# An antibody Fv against a HicB-like antitoxin domain

The starting design is an antibody Fv that sits across a helix and neighbouring strands of its target, a protein containing the HicB-like antitoxin domain of a toxin-antitoxin system. All structures and outcomes here come from computational predictions assessed at the interface, not from measurement.

Target sequence: MQRIIKAEIYFDGESYCARTLDIDVFTQGKTLDEVIKNLKEAVALHLEDEVGYGLQGQSSILAMMEVAV

Starting design: VH: QVQLVESGGGVVRPGRSLRLSCAASGFTISRFNMNWVRQAPGKGLEWVAYIERGESDTYYRDSVKGRFTISRDDSKNTLYLQMNSLRTEDTAVYYCARERRFLISRDRYYFILDVWGLGTTVTVSS VL: DIVMTQSPLSLSVTPGEPASISCRSSQSLLSEYGNYNLDWYLQKPGHSPQLLIYLASIQKSGVPDRFSGSGSGTEYTLKISRVEAEDVGVYYCMQNIEDPVTFGQGTKLEIK

The predicted pose of the binder on its target:
């Protein structure tokens, strides 16, 4: 119903990185689980700072990740 | 829309005082560190001061320390810069700017200056 | 204080052609956490500055894809793949690894 935050997850050779596309969030972690956890916290913090916080129901993250085959 | 509007600039003689205001709309300044950045005529950008959210700790560039005071009134959603003992080298357009934080790793934040005001002109001349 | 040095100080570019602006810092901008603490701003004529790139390479939301940033340590570059008329203005790099934050002296971009 509410907001879908689009993100890209990638490995830069040393860390997993996550960036959002339509808001300004960047985070990283040593593992995929860690970067996903950090991304959730960073997006939540960003949404707290926006006008209208508390009027939205639920937000979710839709992430794309490049995986070599 | 998120906006910052400065006011209080003007023309004054050296040694006089001015108080700049920066009114915020579209967000509450209480959640952000706030900055003043200035630009002398035909010159580049120069950071002046910032004030932390909540705790009100303040930081100044050396050349204004003791003369300028940054303050905030979160109930009025307004940032201030009290400028005393003005000198000709203080002549500039003064911008207020919002620092926005985001978490880049566990317990580590990065800050950007994501919203800038329109600027207010201060001219100090004999 | 960290000194930020930009080159060139002035740049005249034919529309559709690429542009490259360099920024050098007097000490490393690499944080202990592996980030490069370097942002790029554009000040269009008659306007206040606007953020383009942060963390050396991450585009601010709403910034066209033709803007890209790169670099490490003490050397950073802003590239515009195809300059457009709206890109005219003064470009500043800024470090925020230590207080006080400091800006480069600016690079003026003009259209030929």
């Amino acid at each position: 119903m509410q907001r879908i935050i689009k993100a890209e997850i990638y490995f830069d050779g040393e860390s997993y990185c996550a960036r959002t596309l339509d808001i300004d969030v960047f985070t990283q972690g040593k593992t995929l689980d860690e970067v996903i956890k950090n991304l959730k916290e960073a997006v939540a913090l960003h949404l707290e700072d926006e006008v209208g916080y508390g009027l939205q129901g639920q937000s979710s993250i839709l992430a794309m990740m490049e995986v070599a085959v | 829309q998120v906006q910052l509007v400065e006011s209080g600039g003007g023309v004054v003689r050296p040694g006089r005082s001015l108080r700049l205001s920066c009114a915020a709309s579209g967000f509450t300044i209480s959640r952000f560190n706030m900055n003043w950045v200035r630009q002398a005529p035909g010159k580049g950008l120069e950071w002046v001061a910032y004030i932390e959210r909540g705790e009100s700790d303040t930081y100044y560039r050396d050349s204004v320390k003791g003369r300028f005071t940054i303050s905030r009134d979160d109930s009025k959603n307004t940032l201030y810069l009290q400028m005393n003992s003005l000198r000709t080298e203080d002549t500039a357009v003064y911008y207020c700017a919002r620092e926005r934080r985001f978490l880049i790793s566990r317990d580590r934040y990065y800050f950007i200056l994501d919203v800038w005001g329109l600027g207010t002109t201060v001219t100090v001349s004999s | 204080d960290i000194v930020m040095t930009q080159s060139p100080l002035s740049l005249s570019v034919t529309p559709g052609e690429p542009a490259s602006i360099s920024c050098r810092s007097s000490q490393s901008l690499l944080s202990e956490y592996g980030n490069y603490n370097l942002d790029w701003y554009l000040q269009k004529p008659g306007h206040s500055p606007q953020l383009l790139i942060y963390l050396a390479s991450i585009q601010k939301s709403g910034v066209p894809d033709r803007f890209s940033g790169s670099g490490s340590g003490t050397e950073y570059t802003l590239k515009i793949s195809r300059v457009e008329a709206e890109d005219v203005g003064v470009y500043y790099c800024m470090q925020n690894i230590e207080d006080p934050v400091t800006f480069g002296q600016g690079t003026k971009l003009e259209i030929k």

Binder residues carry H: for the heavy chain or L: for the light chain, and unprefixed residues belong to the target. Numbering is sequential along each chain, not by an antibody scheme.

In CDR-H1, H:R31 forms salt bridges with E48 and D49, and H:F32 rests against D49. CDR-H3 spans the helix and the strand from F26 to Q28. CDR-L2 covers F26 with H:F102 nearby, and holds D24 through L:K60 and L:S61.

## The strand around F26

For H:S30R + H:F102N + L:I58V + L:K60R, the predicted outcome is a loss of affinity. Beforehand, H:F102 and L:I58 lie against F26, L:K60 pairs with D24, and H:S30 has no stable contact. The variant cannot be placed reliably, so its contacts offer no explanation, and the starting design remains the working design.

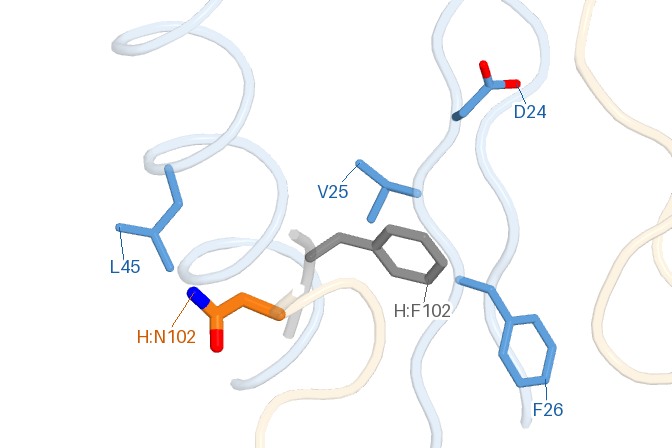
H:F102N with D24, V25, F26 and L45, showing the old side chain in gray, the new one in orange and target residues in blue. The close-ups each come from a single predicted structure, whose polar contacts are dashed; the description keeps to bonds found in a majority of the models.

Owing to H:L103S + H:I104S + L:Y54K + L:K60H, the complex is predicted to weaken. Originally H:L103 covers E41 and A42, H:I104 meets F26, framework residue L:Y54 grazes D24 to F26, and L:K60 pairs with D24. Smaller side chains and a mostly uncharged histidine may give up packing and charge pairing, but the new pose is too uncertain to tell.

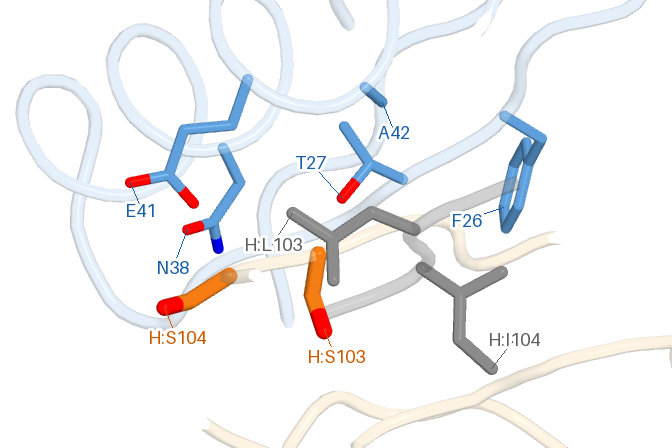
H:L103S + H:I104S with F26, T27, N38, E41 and A42.

H:F102K + L:L55W seems to diminish predicted affinity. Both original residues contact F26. A charge or a bulky indole could be awkward beside that ring, although no dependable structure shows this.

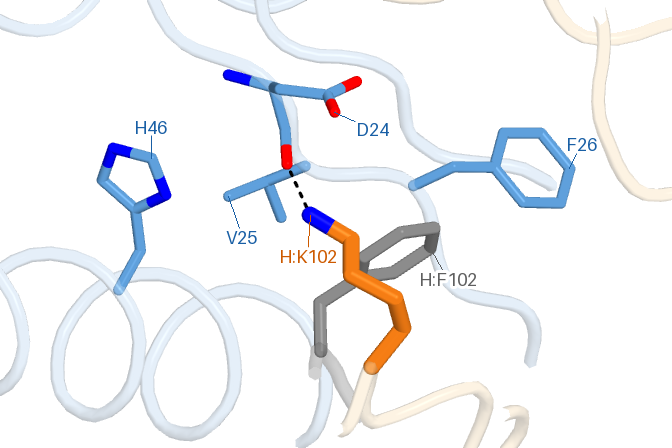
H:F102K with D24, V25, F26 and H46.

H:F102Q strengthens predicted binding to the target and enters the working design. This CDR-H3 position trades packing against F26 for a hydrogen bond to the D24 backbone, while L:Y54 settles onto F26. Glutamine probably suits the site because its amide can satisfy a backbone group while neighbours keep the ring covered.

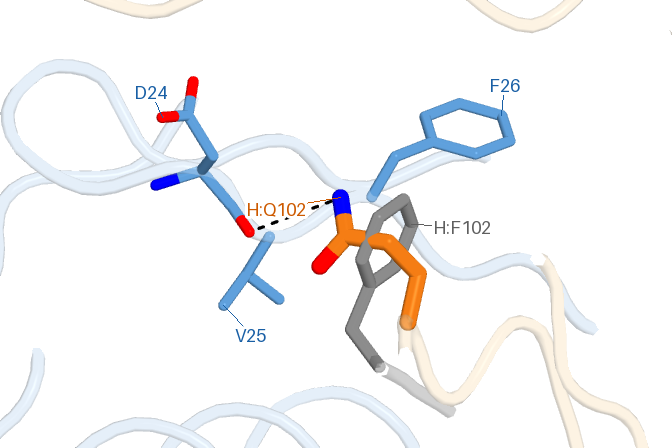
H:F102Q with D24, V25 and F26.

## The D24 loop and the interface edges

For H:R108L + L:S61D, the prediction is a large loss of affinity. H:R108 has no stable contact at this stage, whereas L:S61 lies against I23 and hydrogen-bonds to D24 through both backbone and side chain. No reliable pose emerges, but repulsion between the new aspartate and the acidic target loop is a plausible contributor.

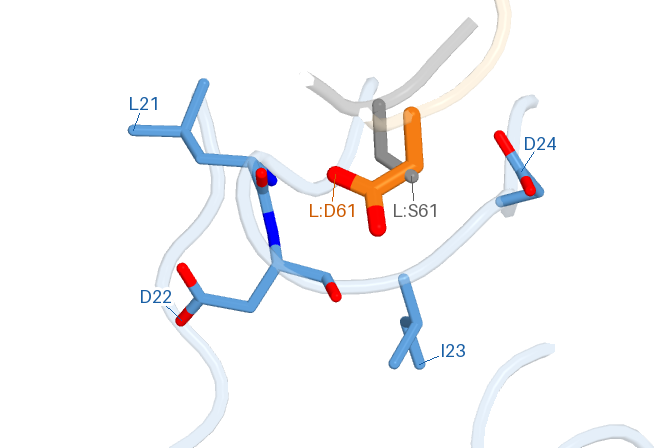
L:S61D with L21, D22, I23 and D24.

With H:G26P + L:N35L, the modelled complex strengthens, and both mutations are kept. In CDR-H1, proline packs against V51, which glycine only brushes. In CDR-L1, leucine replaces a hydrogen bond to Q28 with packing against F26 and Q28, while L:Y54 loses its hold on F26. Added nonpolar contact may explain the gain, though neither mutation is isolated here.

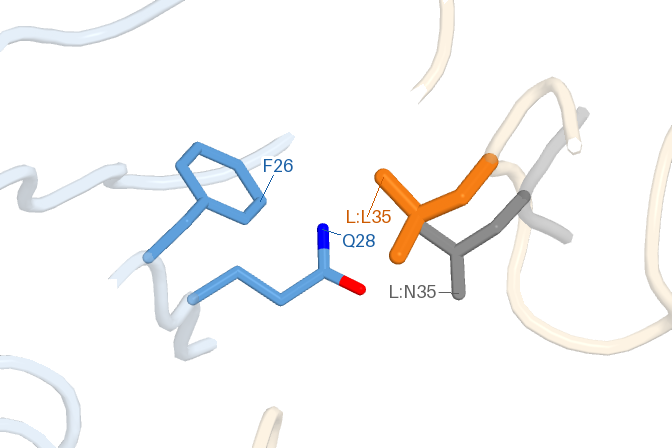
L:N35L with F26 and Q28.

## The helix from E41 to D49

H:P26G + H:R100Q + H:L103Y + L:K60R appears to diminish predicted affinity sharply. The V51 contact disappears. H:R100, which now lies against H46 and pairs with D49, becomes a glutamine that only grazes H46. H:Y103 shifts from leucine's E41 and A42 patch to A42 and L45, and hydrogen-bonds to D49, while L:R60 retains the D24 salt bridge.

H:R106 gains contact with E41, but H:I104 loses its F26 packing and its backbone hydrogen bond with Q28. This suggests that new helix contacts do not make up for a loosened strand.

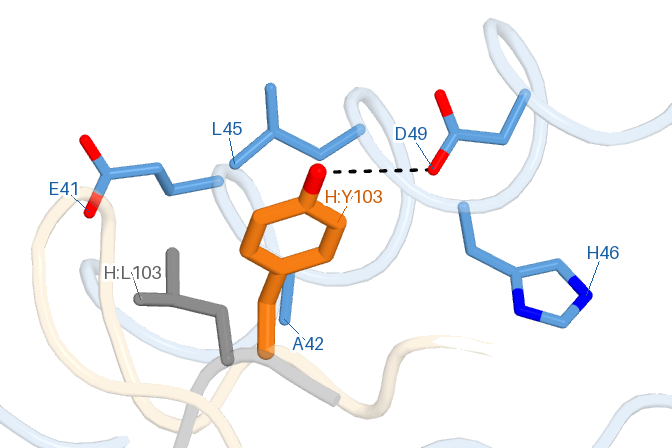
H:L103Y with E41, A42, L45, H46 and D49.

H:F32R greatly weakens predicted binding. Where phenylalanine simply rests against D49, arginine forms a salt bridge with it and a hydrogen bond to its backbone. However, H:R100 loses its own bridge to D49, and L:K60 stops packing against D24. The arginines probably compete for the same carboxylate, so an attractive new contact displaces an existing one.

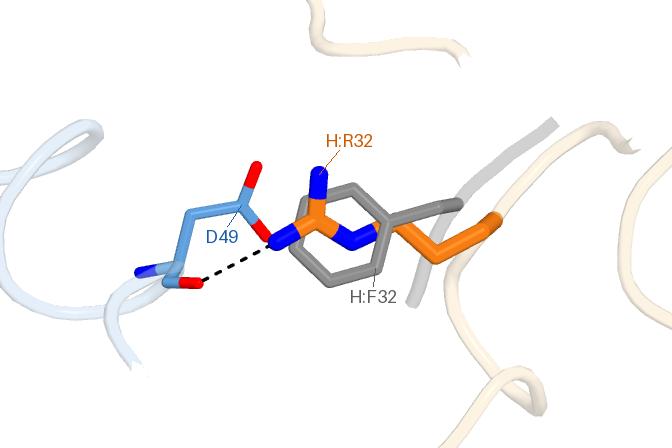
H:F32R with D49.

For H:L103Y + H:L113M + L:S57F + L:K60R, the computed outcome is lower affinity. H:Y103 contacts L45 in place of E41 and A42. Positions H:113 and L:57 have no stable contact before or after, and L:R60 preserves lysine's contacts with D24. H:I104 again loses F26 and its backbone bond with Q28, which may account for the decline.

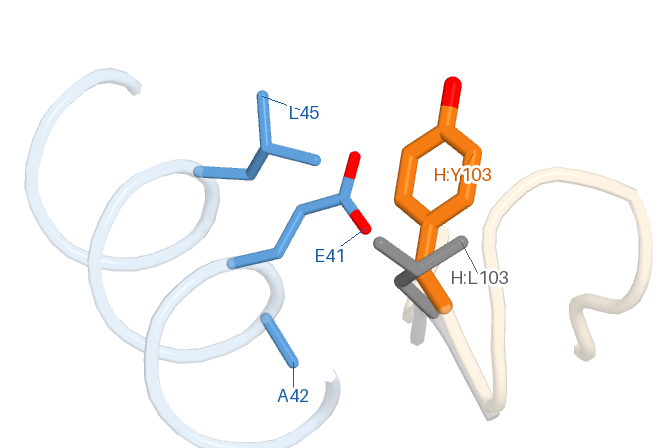
H:L103Y with E41, A42 and L45.

Owing to H:R100Y + L:I58L, the complex is expected to weaken. Tyrosine hydrogen-bonds to H46 and lies against H46 and D49, but cannot keep arginine's salt bridge. L:L58 reaches R19 as well as F26, and H:L103 gains L45, while H:Q102 loses its bond to the D24 backbone. The extra packing apparently fails to repay the lost polar contacts.

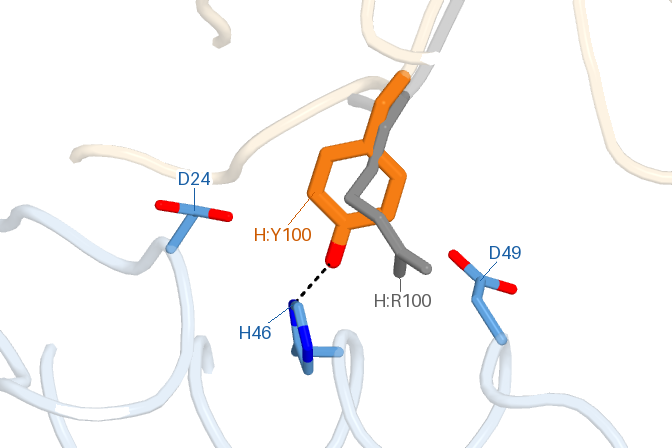
H:R100Y with D24, H46 and D49.

H:F32I + H:R101Y seems to cut predicted affinity severely. In the working design, H:F32 rests on D49 and H:R101 on L45. Neither replacement can be positioned with confidence, so the cause is unresolved.

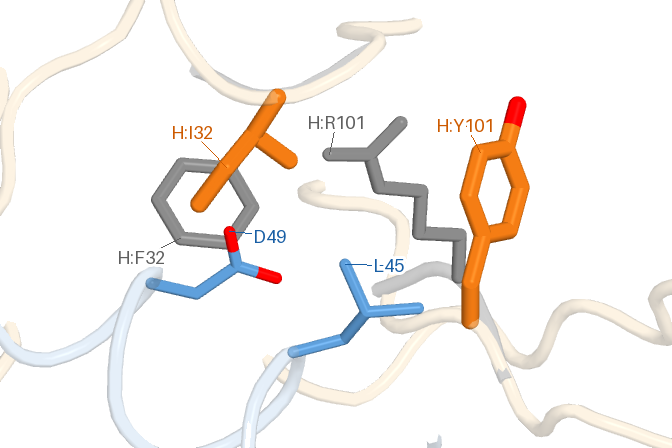
H:F32I + H:R101Y with L45 and D49.

H:R100K + H:L103R + H:R106P + L:Y33H strengthens modelled binding, and the whole set is carried forward. H:K100 hydrogen-bonds to H46 but lacks arginine's D49 bridge. H:R103 exchanges leucine's packing against E41 and A42 for a salt bridge to E41 and contact with L45. Position H:106 goes from brushing E34 and N38 to brushing only N38, and L:33 loses a faint contact with Q28.

Elsewhere, L:I58 gains R19, and L:L35 no longer packs against F26 or Q28. Arginine's charged tip and long stem plausibly suit E41 and L45, but the gain belongs to the combination.

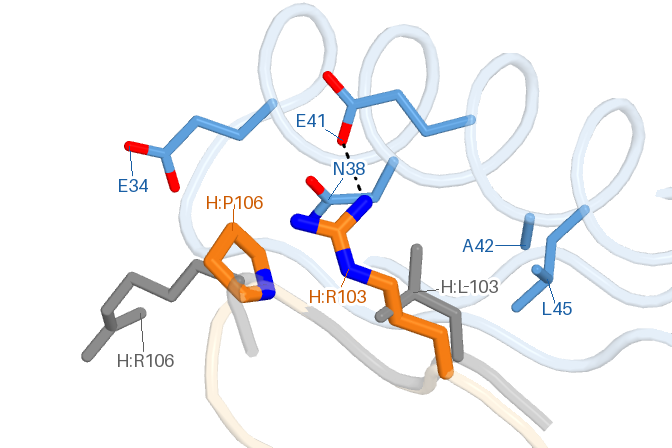
H:L103R + H:R106P with E34, N38, E41, A42 and L45.

## V51, Q28 and the CDR-L2 face

For H:P26G + H:R108N, the prediction is essentially no change in affinity, and the working design stays. Packing against V51 fades to a light touch, and asparagine drops the hydrogen bond that H:R108 now makes to Q28. H:R31 gains packing against D49. The lost contacts may be dispensable, or offset by that adjustment.

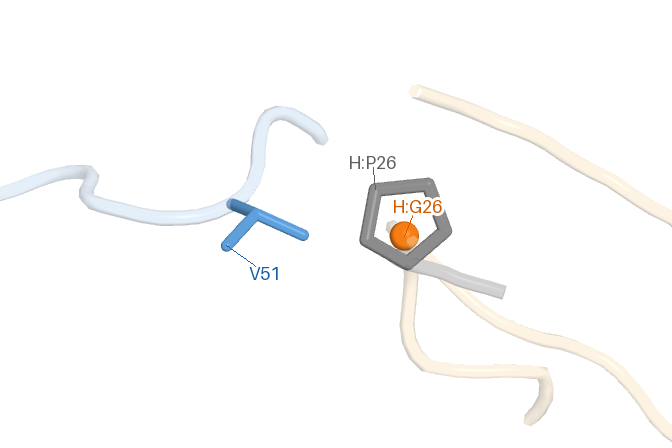
H:P26G with V51.

With L:I58V + L:K60R, the modelled complex stays about as strong as before, and the pair is not adopted. Valine keeps isoleucine's contacts with R19 and F26, arginine keeps the packing and salt bridge at D24, and the L:Q59 backbone gains a hydrogen bond to R19. Conserving each side chain's chemistry probably explains the tolerance.

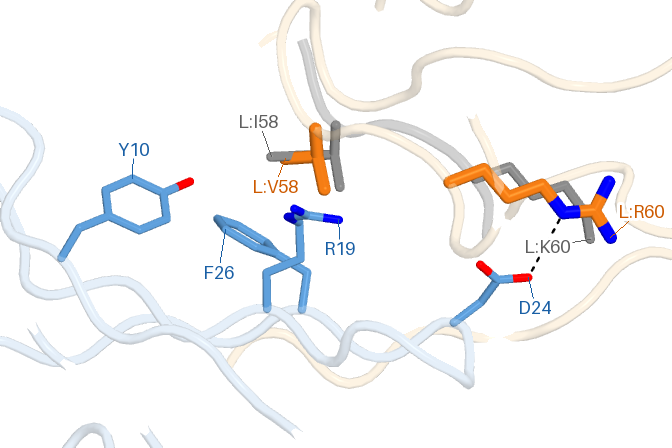
L:I58V + L:K60R with Y10, R19, D24 and F26.

L:L55Y appears to lower predicted affinity. Tyrosine contacts F26 as leucine does, but L:K60 loses its packing against D24. Together with the earlier variant containing tryptophan here, this suggests that a large aromatic fits poorly at this point in CDR-L2.

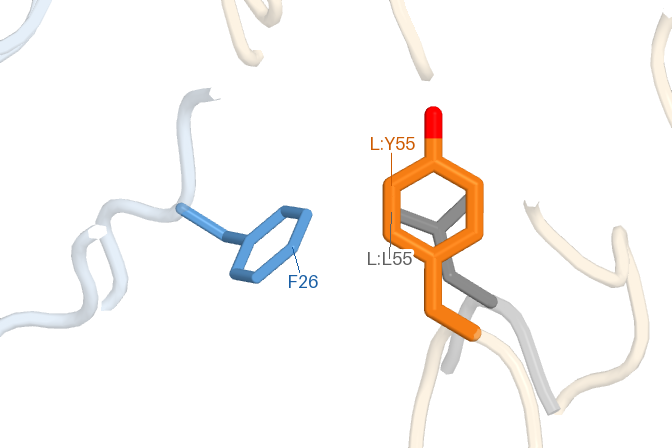
L:L55Y with F26.

## CDR-H3 against the helix

H:R103Y leaves predicted binding about unchanged, so arginine stays. Tyrosine gives up the E41 salt bridge and lies along N38, E41, A42 and L45. Broader packing seems to substitute for charge pairing, which cautions against blaming tyrosine alone for the earlier losses involving H:L103Y.

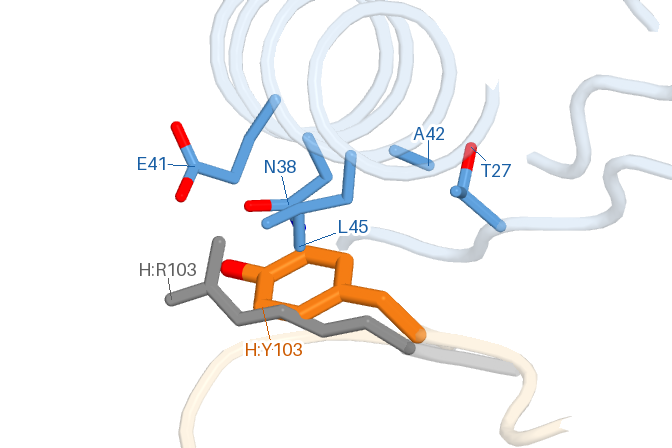
H:R103Y with T27, N38, E41, A42 and L45.

## The whole interface

The best design carries H:G26P + H:R100K + H:F102Q + H:L103R + H:R106P + L:Y33H + L:N35L. It is predicted to bind far better than the starting design, with moderate confidence in the modelled interface.

Final design: VH: QVQLVESGGGVVRPGRSLRLSCAASPFTISRFNMNWVRQAPGKGLEWVAYIERGESDTYYRDSVKGRFTISRDDSKNTLYLQMNSLRTEDTAVYYCAREKRQRISPDRYYFILDVWGLGTTVTVSS VL: DIVMTQSPLSLSVTPGEPASISCRSSQSLLSEHGLYNLDWYLQKPGHSPQLLIYLASIQKSGVPDRFSGSGSGTEYTLKISRVEAEDVGVYYCMQNIEDPVTFGQGTKLEIK

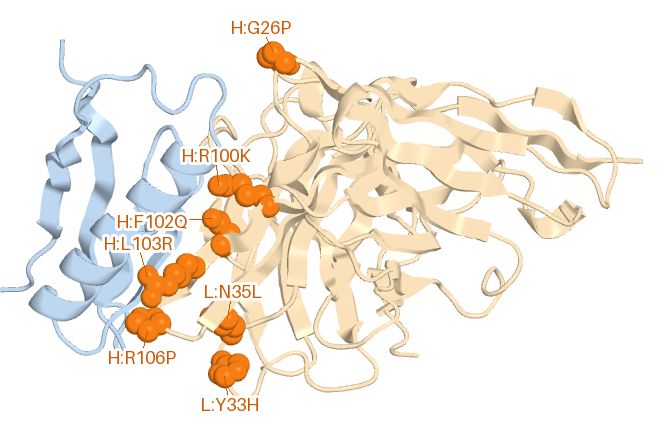
The whole final complex, with the target pale blue, the binder pale orange and side chains that differ from the start as orange spheres.

Along the strand, the predictions favor hydrophobic cover for F26 from H:I104, L:Y54, L:L55 and an aliphatic residue at L:58, with the H:I104 backbone bonded to Q28. Around D24, they favor glutamine at H:102, the only gain traced to a single mutation, along with lysine or arginine at L:60 and serine at L:61.

Along the helix, the favored designs keep H:R31 beside E48 and D49, phenylalanine at H:32, and a basic residue at H:100 near H46. Position H:103 accepts arginine or tyrosine in the final setting, both reaching from E41 to L45. The contacts of H:P26 and H:R108 appear less important.

The predictions argue against arginine at H:32, a large aromatic at L:55 and, less certainly, an acid at L:61. They also disfavor variants that add contacts at the expense of the hydrogen bonds to the D24 and Q28 backbones.